User: What chemical problem does this site on the archaeal DUF424 domain-containing protein pose for an antibody Fv?
Target sequence: MHGLRRQVPHKNMIFSKTHKSGNELLLSACDSSLIGSKLTNGEGGVIEVSENFYGNTETTPEQLLILIRSATIVNLLGQETIKAAAENKICTPENIITIQGVPHAQIFRIF
Starting design: VH: EVQLQQSGPELVKPGASVKVSCKASGYTFTFYLIYWVKQNHGESLEWIAYIFSPNGFTFYNQKFQGKATVTLDKSSSTAFMHLNSLTSEDSAVYYCARFQGANMFWGQGTLVTVSA VL: QAVVTQESALTTSPGETVTLTCRSSTGAVKTPNQLNWVQEKPDHLFSGLIGVASRRIPGVPARFSGSLTGDKAVLTITGAQTEDEAIYFCALLHKQRRVFGGGTKLTVL

Folding the sequences together gives this model.
Amino acid sequence: MHGLRRQVPHKNMIFSKTHKSGNELLLSACDSSLIGSKLTNGEGGVIEVSENFYGNTETTPEQLLILIRSATIVNLLGQETIKAAAENKICTPENIITIQGVPHAQIFRIF
Amino acid sequence: EVQLQQSGPELVKPGASVKVSCKASGYTFTFYLIYWVKQNHGESLEWIAYIFSPNGFTFYNQKFQGKATVTLDKSSSTAFMHLNSLTSEDSAVYYCARFQGANMFWGQGTLVTVSA
Amino acid sequence: QAVVTQESALTTSPGETVTLTCRSSTGAVKTPNQLNWVQEKPDHLFSGLIGVASRRIPGVPARFSGSLTGDKAVLTITGAQTEDEAIYFCALLHKQRRVFGGGTKLTVL
């Protein structure tokens, strides 16, 4: 049943994880369907979409916004994750790039 | 304060490769970006690539894709840039720059000279 | 593709206040652009001055200040000194790319 590179919820959810170092609080979040994928930004590299970085905690768009509010660094990957953030003005076109068809945003906030 | 020490100057022939290092010392955070920057003869600056320390994600200026490869050894706080297939157009000063929060620290530069 | 534009050269005198500007072809320079100011002194000596448009890097003299004004970023040197003669670059973040301006050569006479 589960020999696949990702778990199968029937819908694409948002996973997130909080990373802390000193006064920095990094929130990473991605579409659950991306976990285990490999993305390239051209020749020379493969970026694995790891559970260690993006987590495995199901996160609603509402919960995501709460977590983002306290974060000093925000790393977002995937269509549903970016949609949730953009609809609430967390990221803008200036923050968003596309990596192998997948939208990605990285935001540095100074408190 | 973070101080960045880059490896010494390189004099190489066309077709060779070089690997430039950038070692951070002093107090450092664990969440940082390392940028690599080329300074051309005309004094202009071009970013080459960056690497994000928490997940190792790299992003390259399209102009340098295939030319440059950047890596990070977090345990030694040392970043590396490998330049392959060098030509005279690659002769420049190369800098690492480290971004931590609002702060920015520059290495002293590494002169690469490609001469037949 | 974003283009960042700066004055090519400015001349000032010791004690004067001088302003350097930085504009983006993609629109007004705003906080998400994470604008930086960098000083280059002779023999390729680069030092960060201002981060995130207005935050002075530790150790930078108080006469340097940065702001976002109108559509542009501004570096102000209040009471310029002869050692401030240098090239000043701005750099901004656009679509995760760091885009540098062409640099402003400041002469202090």

Advisor: The site is largely strands, mixing hydrophobic side chains with polar ones, so a binder must cover oily surface without stranding hydrogen-bonding groups. All structures and outcomes here are computed, not measured, and real binding may differ. Numbering is sequential along each chain; binder residues carry VH or VL, and unprefixed residues are the target's.

User: What does Q to M at VL position 34, in CDR-L1, do?

Advisor: It is predicted to be tolerated. Glutamine lies against F108 and hydrogen-bonds to its backbone, whereas methionine only grazes it. VL N33 also loses its bond to E94, so both bonds seem dispensable. The starting design remains the current lead.

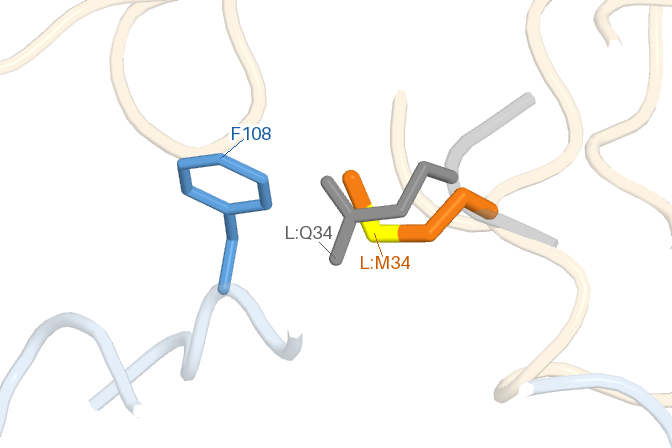
Q to M at VL position 34 beside F108, with the old side chain gray, the new one orange and target residues blue. Dashes in these pictures mark polar contacts in a single prediction; the text follows the consensus of the predictions, so the two can differ.

User: And T to P at VH position 58, in CDR-H2, with Q to D at VL position 34?

Advisor: The pair is predicted to impair binding severely. Proline, which has no backbone NH, trades a backbone hydrogen bond to N41 for contact with G45, and aspartate leaves F108. VH N55 also loses F53. Either substitution could be responsible.

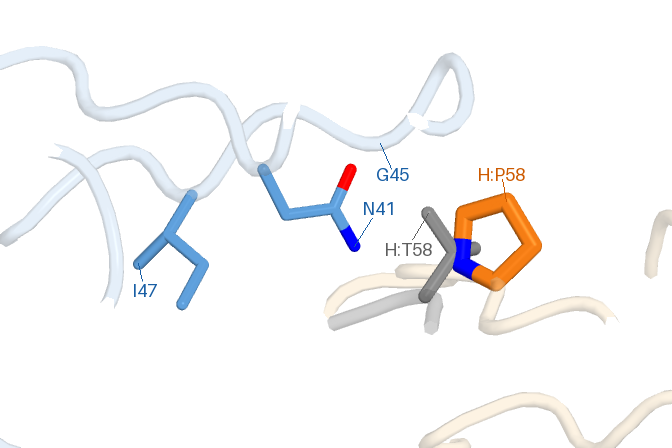
T to P at VH position 58, with N41, G45 and I47.

User: What about Y to L at VH position 50 with H to A at VL position 94?

Advisor: This design is far less likely to bind, by the model. The original residues only brush Q106 and E94, respectively, yet the variant cannot be placed reliably. Those light contacts don't explain the loss.

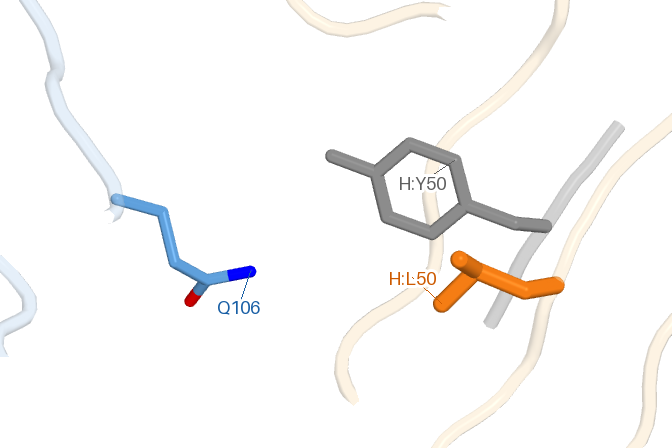
Y to L at VH position 50, overlaid on the earlier pose near Q106.

User: How does F to N at VH position 52 fare alongside T to P at VH position 58?

Advisor: Together they are computed to be highly unfavorable. Asparagine hydrogen-bonds to H104 but gives up the ring's packing against L26 and Q106, while proline loses the N41 bond. VL Q96 also stops bonding to H104, so the new bond may be poor compensation.

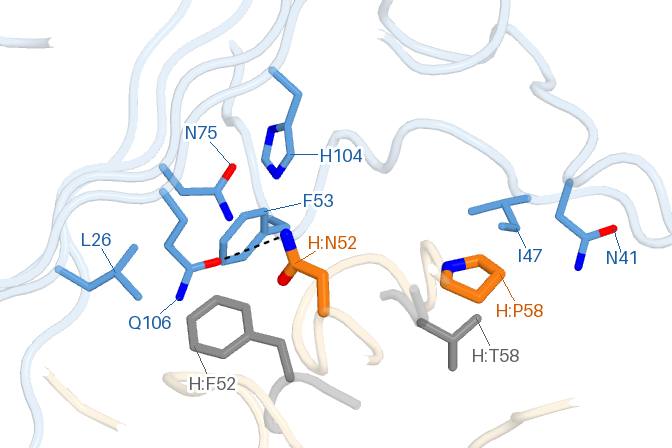
F to N and T to P at VH positions 52 and 58, with L26, N41, H104 and Q106.

User: Suppose F to K at VH position 57 accompanies H to V at VL position 94.

Advisor: That is predicted to be very damaging, and no dependable pose emerges. The phenylalanine covers I47 and I99, a patch that probably suits a charge poorly, though replacing the histidine near E94 may also contribute.

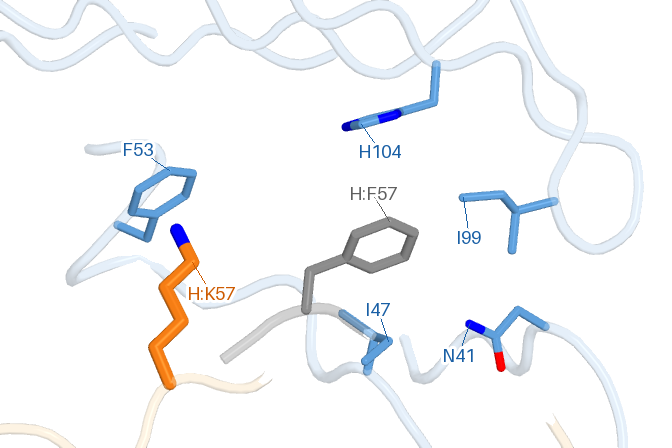
F to K at VH position 57, overlaid on the earlier pose near I47 and I99.

User: What about T to P at VH position 30 with A to P at VH position 102?

Advisor: These are predicted to improve binding, and this design becomes the current lead. In CDR-H1, proline rests against S21 instead of hydrogen-bonding to it. In CDR-H3, a faint contact with I110 disappears. VH Y50 gains a bond to Q106, and VH F52 reaches I73. The prolines may steady their loops, but neither can be credited separately.

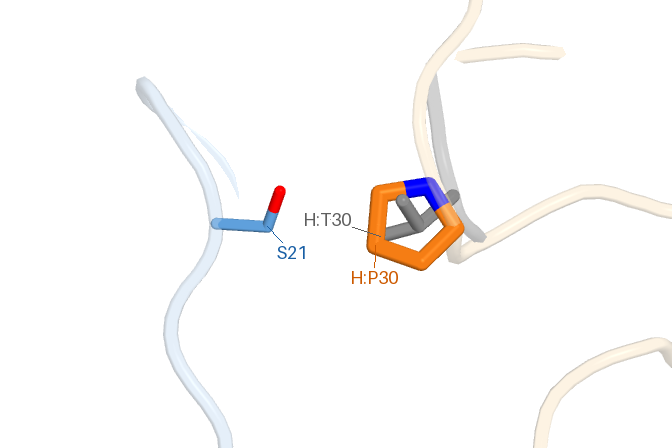
T to P at VH position 30, beside S21.

User: On that lead, what does F to N at VH position 52 do alone?

Advisor: It is computed to be strongly unfavorable. Packing against L26, I73 and Q106 gives way to a hydrogen bond to Q106, while VH Y50 loses its own. Asparagine may be too short to make up for the ring.

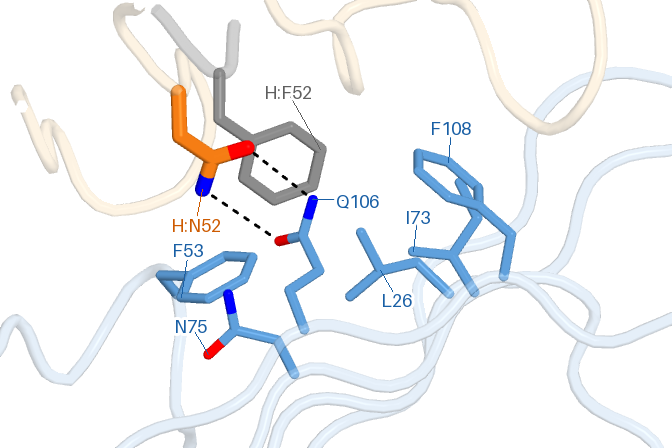
F to N at VH position 52, with L26, I73 and Q106.

User: And N to D at VH position 55?

Advisor: The model makes this design much less likely to bind. Asparagine sits against F53, whereas aspartate only skims I47, E48, F53 and Y54. VH F31 also loses E24 and I73. A negative charge near E48 may unsettle the fit.

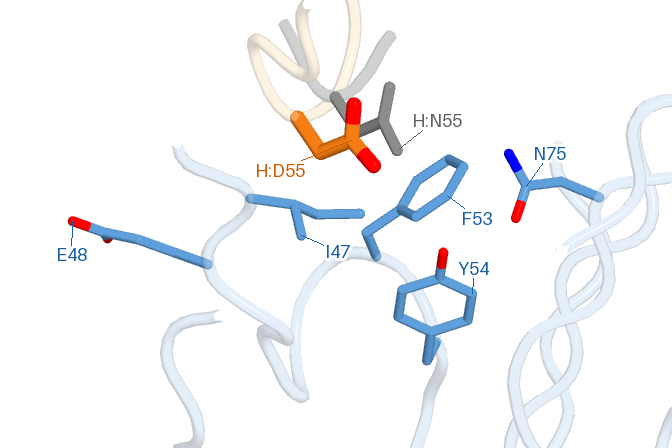
N to D at VH position 55, with I47, E48, F53 and Y54.

User: What happens with R to Y at VL position 55, in CDR-L2?

Advisor: It is predicted to impair binding. Tyrosine lies against I110, which arginine hardly reaches, but VH Y50 loses its Q106 bond and VH F52 loses I73. The peripheral gain may come at the centre's expense.

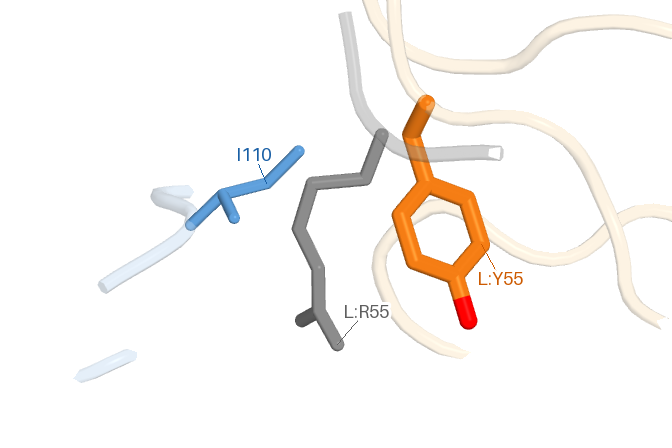
R to Y at VL position 55, beside I110.

User: What of T to P at VH position 58 with P to D at VH position 102?

Advisor: The combination is predicted to be severely damaging. Here the backbone bond to N41 survives, and neither residue at VH position 102 holds a lasting target contact. VL V52 loses I110, and VL R55 nears the like-charged R109. Every design with VH P58 fares badly, though always alongside another substitution.

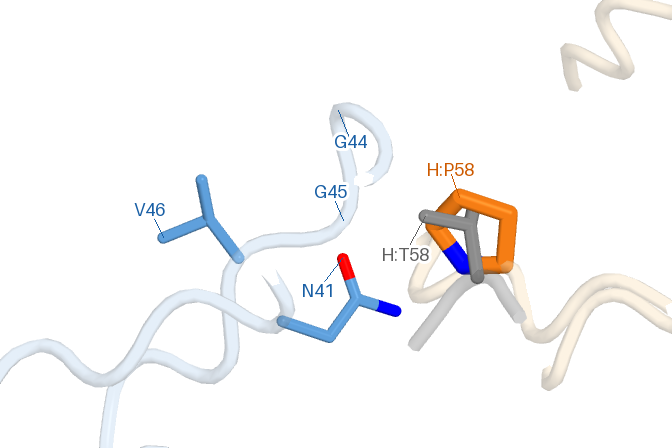
T to P at VH position 58, with N41, G44, G45 and V46.

User: And T to L at VH position 58?

Advisor: This is computed to be unfavorable. Leucine keeps the N41 backbone bond and adds contact with G45, but the VH Y50 bond to Q106 goes. Threonine's small, polar side chain may suit this glycine-rich edge better.

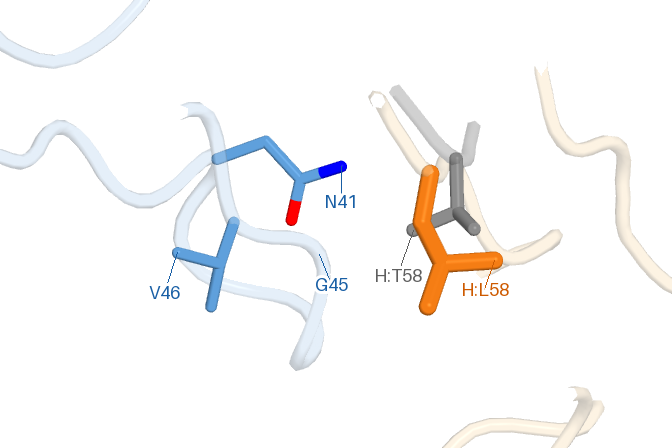
T to L at VH position 58, with N41, G45 and V46.

User: How about N to V at VH position 55?

Advisor: Binding is predicted to be greatly impaired. Valine still meets F53, yet VH F31 again loses E24 and I73. Since both aspartate and valine do this, asparagine's shape and neutral amide may help seat the VH loops.

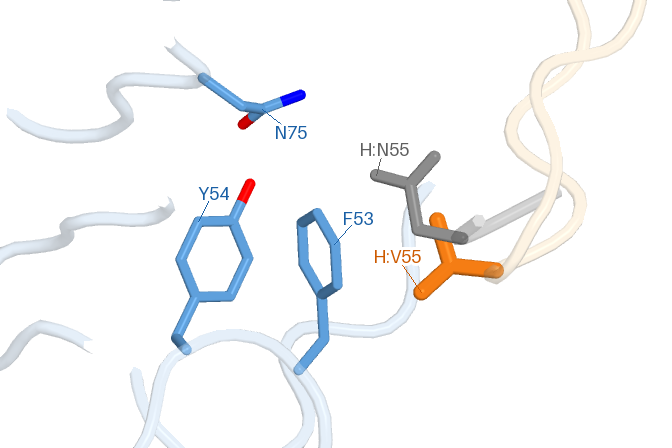
N to V at VH position 55, with F53, Y54 and N75.

User: What does A to I at VL position 53 do?

Advisor: It leaves the design less likely to bind, by the model. Neither residue touches the target consistently, and VL Q34 actually regains its bond to F108, so the contacts offer no explanation.

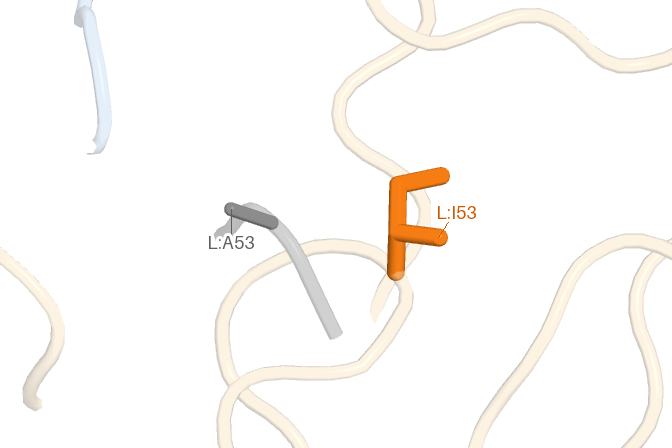
A to I at VL position 53, with the earlier binder overlaid on the new pose.

User: And Q to S at VL position 96, in CDR-L3?

Advisor: It is predicted to be highly damaging. Glutamine lies against I97 and Q106 and hydrogen-bonds to both the backbone and side chain of H104. Serine keeps only I97, presumably lacking the reach for the rest.

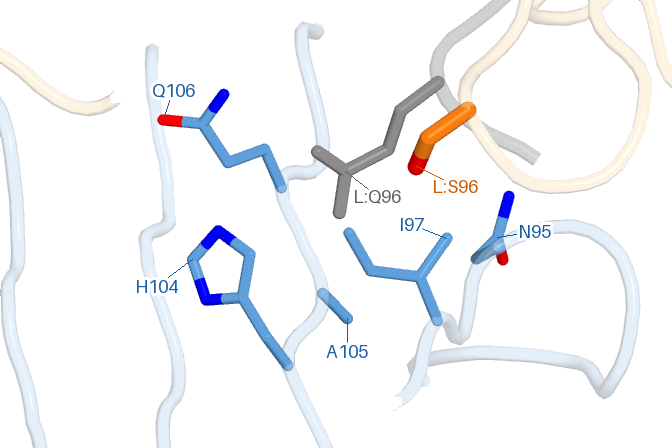
Q to S at VL position 96, with I97, H104 and Q106.

User: What about F to Q at VH position 52?

Advisor: This is predicted to be advantageous, and the design becomes the current lead. Glutamine gives up L26 and I73, stays against Q106, and hydrogen-bonds to N75 and H104. One methylene longer than asparagine, it may bridge polar partners the shorter amide cannot. The pose shifts too: VH F57 gains Y54, VH F59 gains I47, and VH T58 bonds to the V46 backbone.

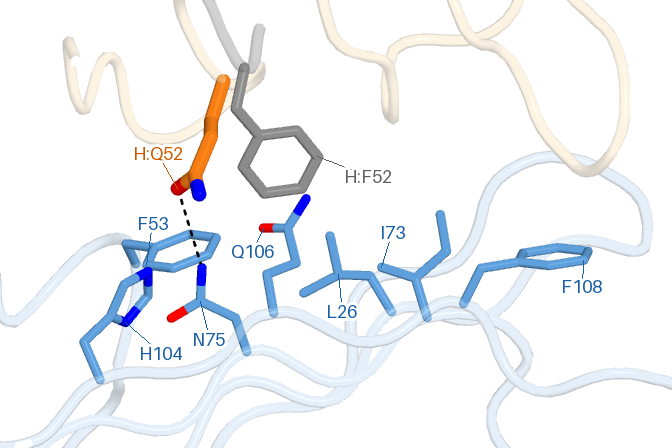
F to Q at VH position 52, with L26, I73, N75, H104 and Q106.

User: And Q to H at VH position 52 with Q to L at VL position 34?

Advisor: By the model, this design is far less likely to bind, and its placement is uncertain. Histidine may not reproduce the amide's bonds to N75 and H104. VL Q34 only grazes F108 in the lead, but leucine's role cannot be separated out.

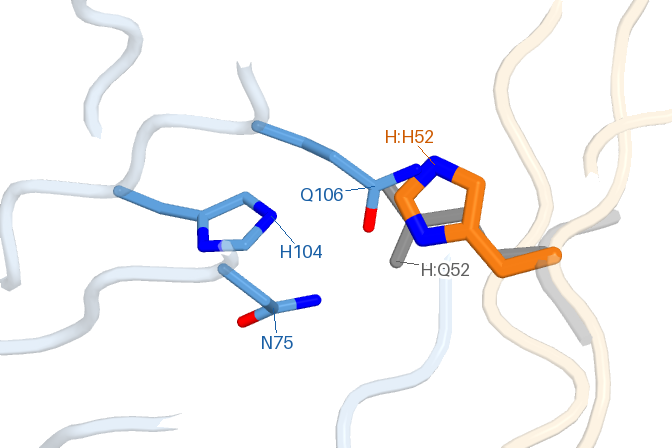
Q to H at VH position 52, with N75, H104 and Q106.

User: Which design is best overall?

Advisor: The one carrying T to P at position 30, F to Q at position 52 and A to P at position 102, all in VH. It is much more likely to bind than the start, by the model, and its interface is confidently predicted.
Final design: VH: EVQLQQSGPELVKPGASVKVSCKASGYTFPFYLIYWVKQNHGESLEWIAYIQSPNGFTFYNQKFQGKATVTLDKSSSTAFMHLNSLTSEDSAVYYCARFQGPNMFWGQGTLVTVSA VL: QAVVTQESALTTSPGETVTLTCRSSTGAVKTPNQLNWVQEKPDHLFSGLIGVASRRIPGVPARFSGSLTGDKAVLTITGAQTEDEAIYFCALLHKQRRVFGGGTKLTVL

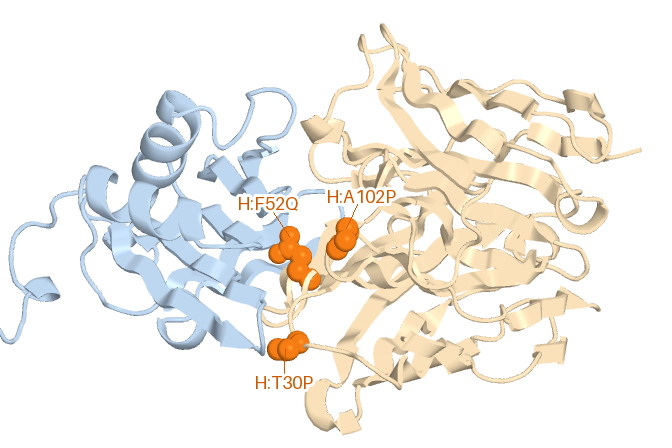
The final complex, with the target pale blue, the binder pale orange and the substituted side chains as orange spheres.

User: So what does this target want from a binder?

Advisor: The predictions favor long, neutral amides facing its polar strand residues: VH Q52 at N75 and H104, and VL Q96 at the N95 and Q106 backbones. Aromatics supply the surrounding packing, with VH F31 over L26 and I73, VH F57 over I47 and Y54, and VH F59 over I47, I97 and I99, though none is tested in isolation. Also favored are VH N55 against F53, VH T58 beside V46, and the prolines at VH positions 30 and 102 as a pair.

They disfavor shortening either glutamine, aspartate or valine at VH position 55, leucine at VH position 58, and the bulkier hydrophobic choices tried in CDR-L2. Proline at VH position 58 and lysine at VH position 57 are suspect, on evidence from paired substitutions only.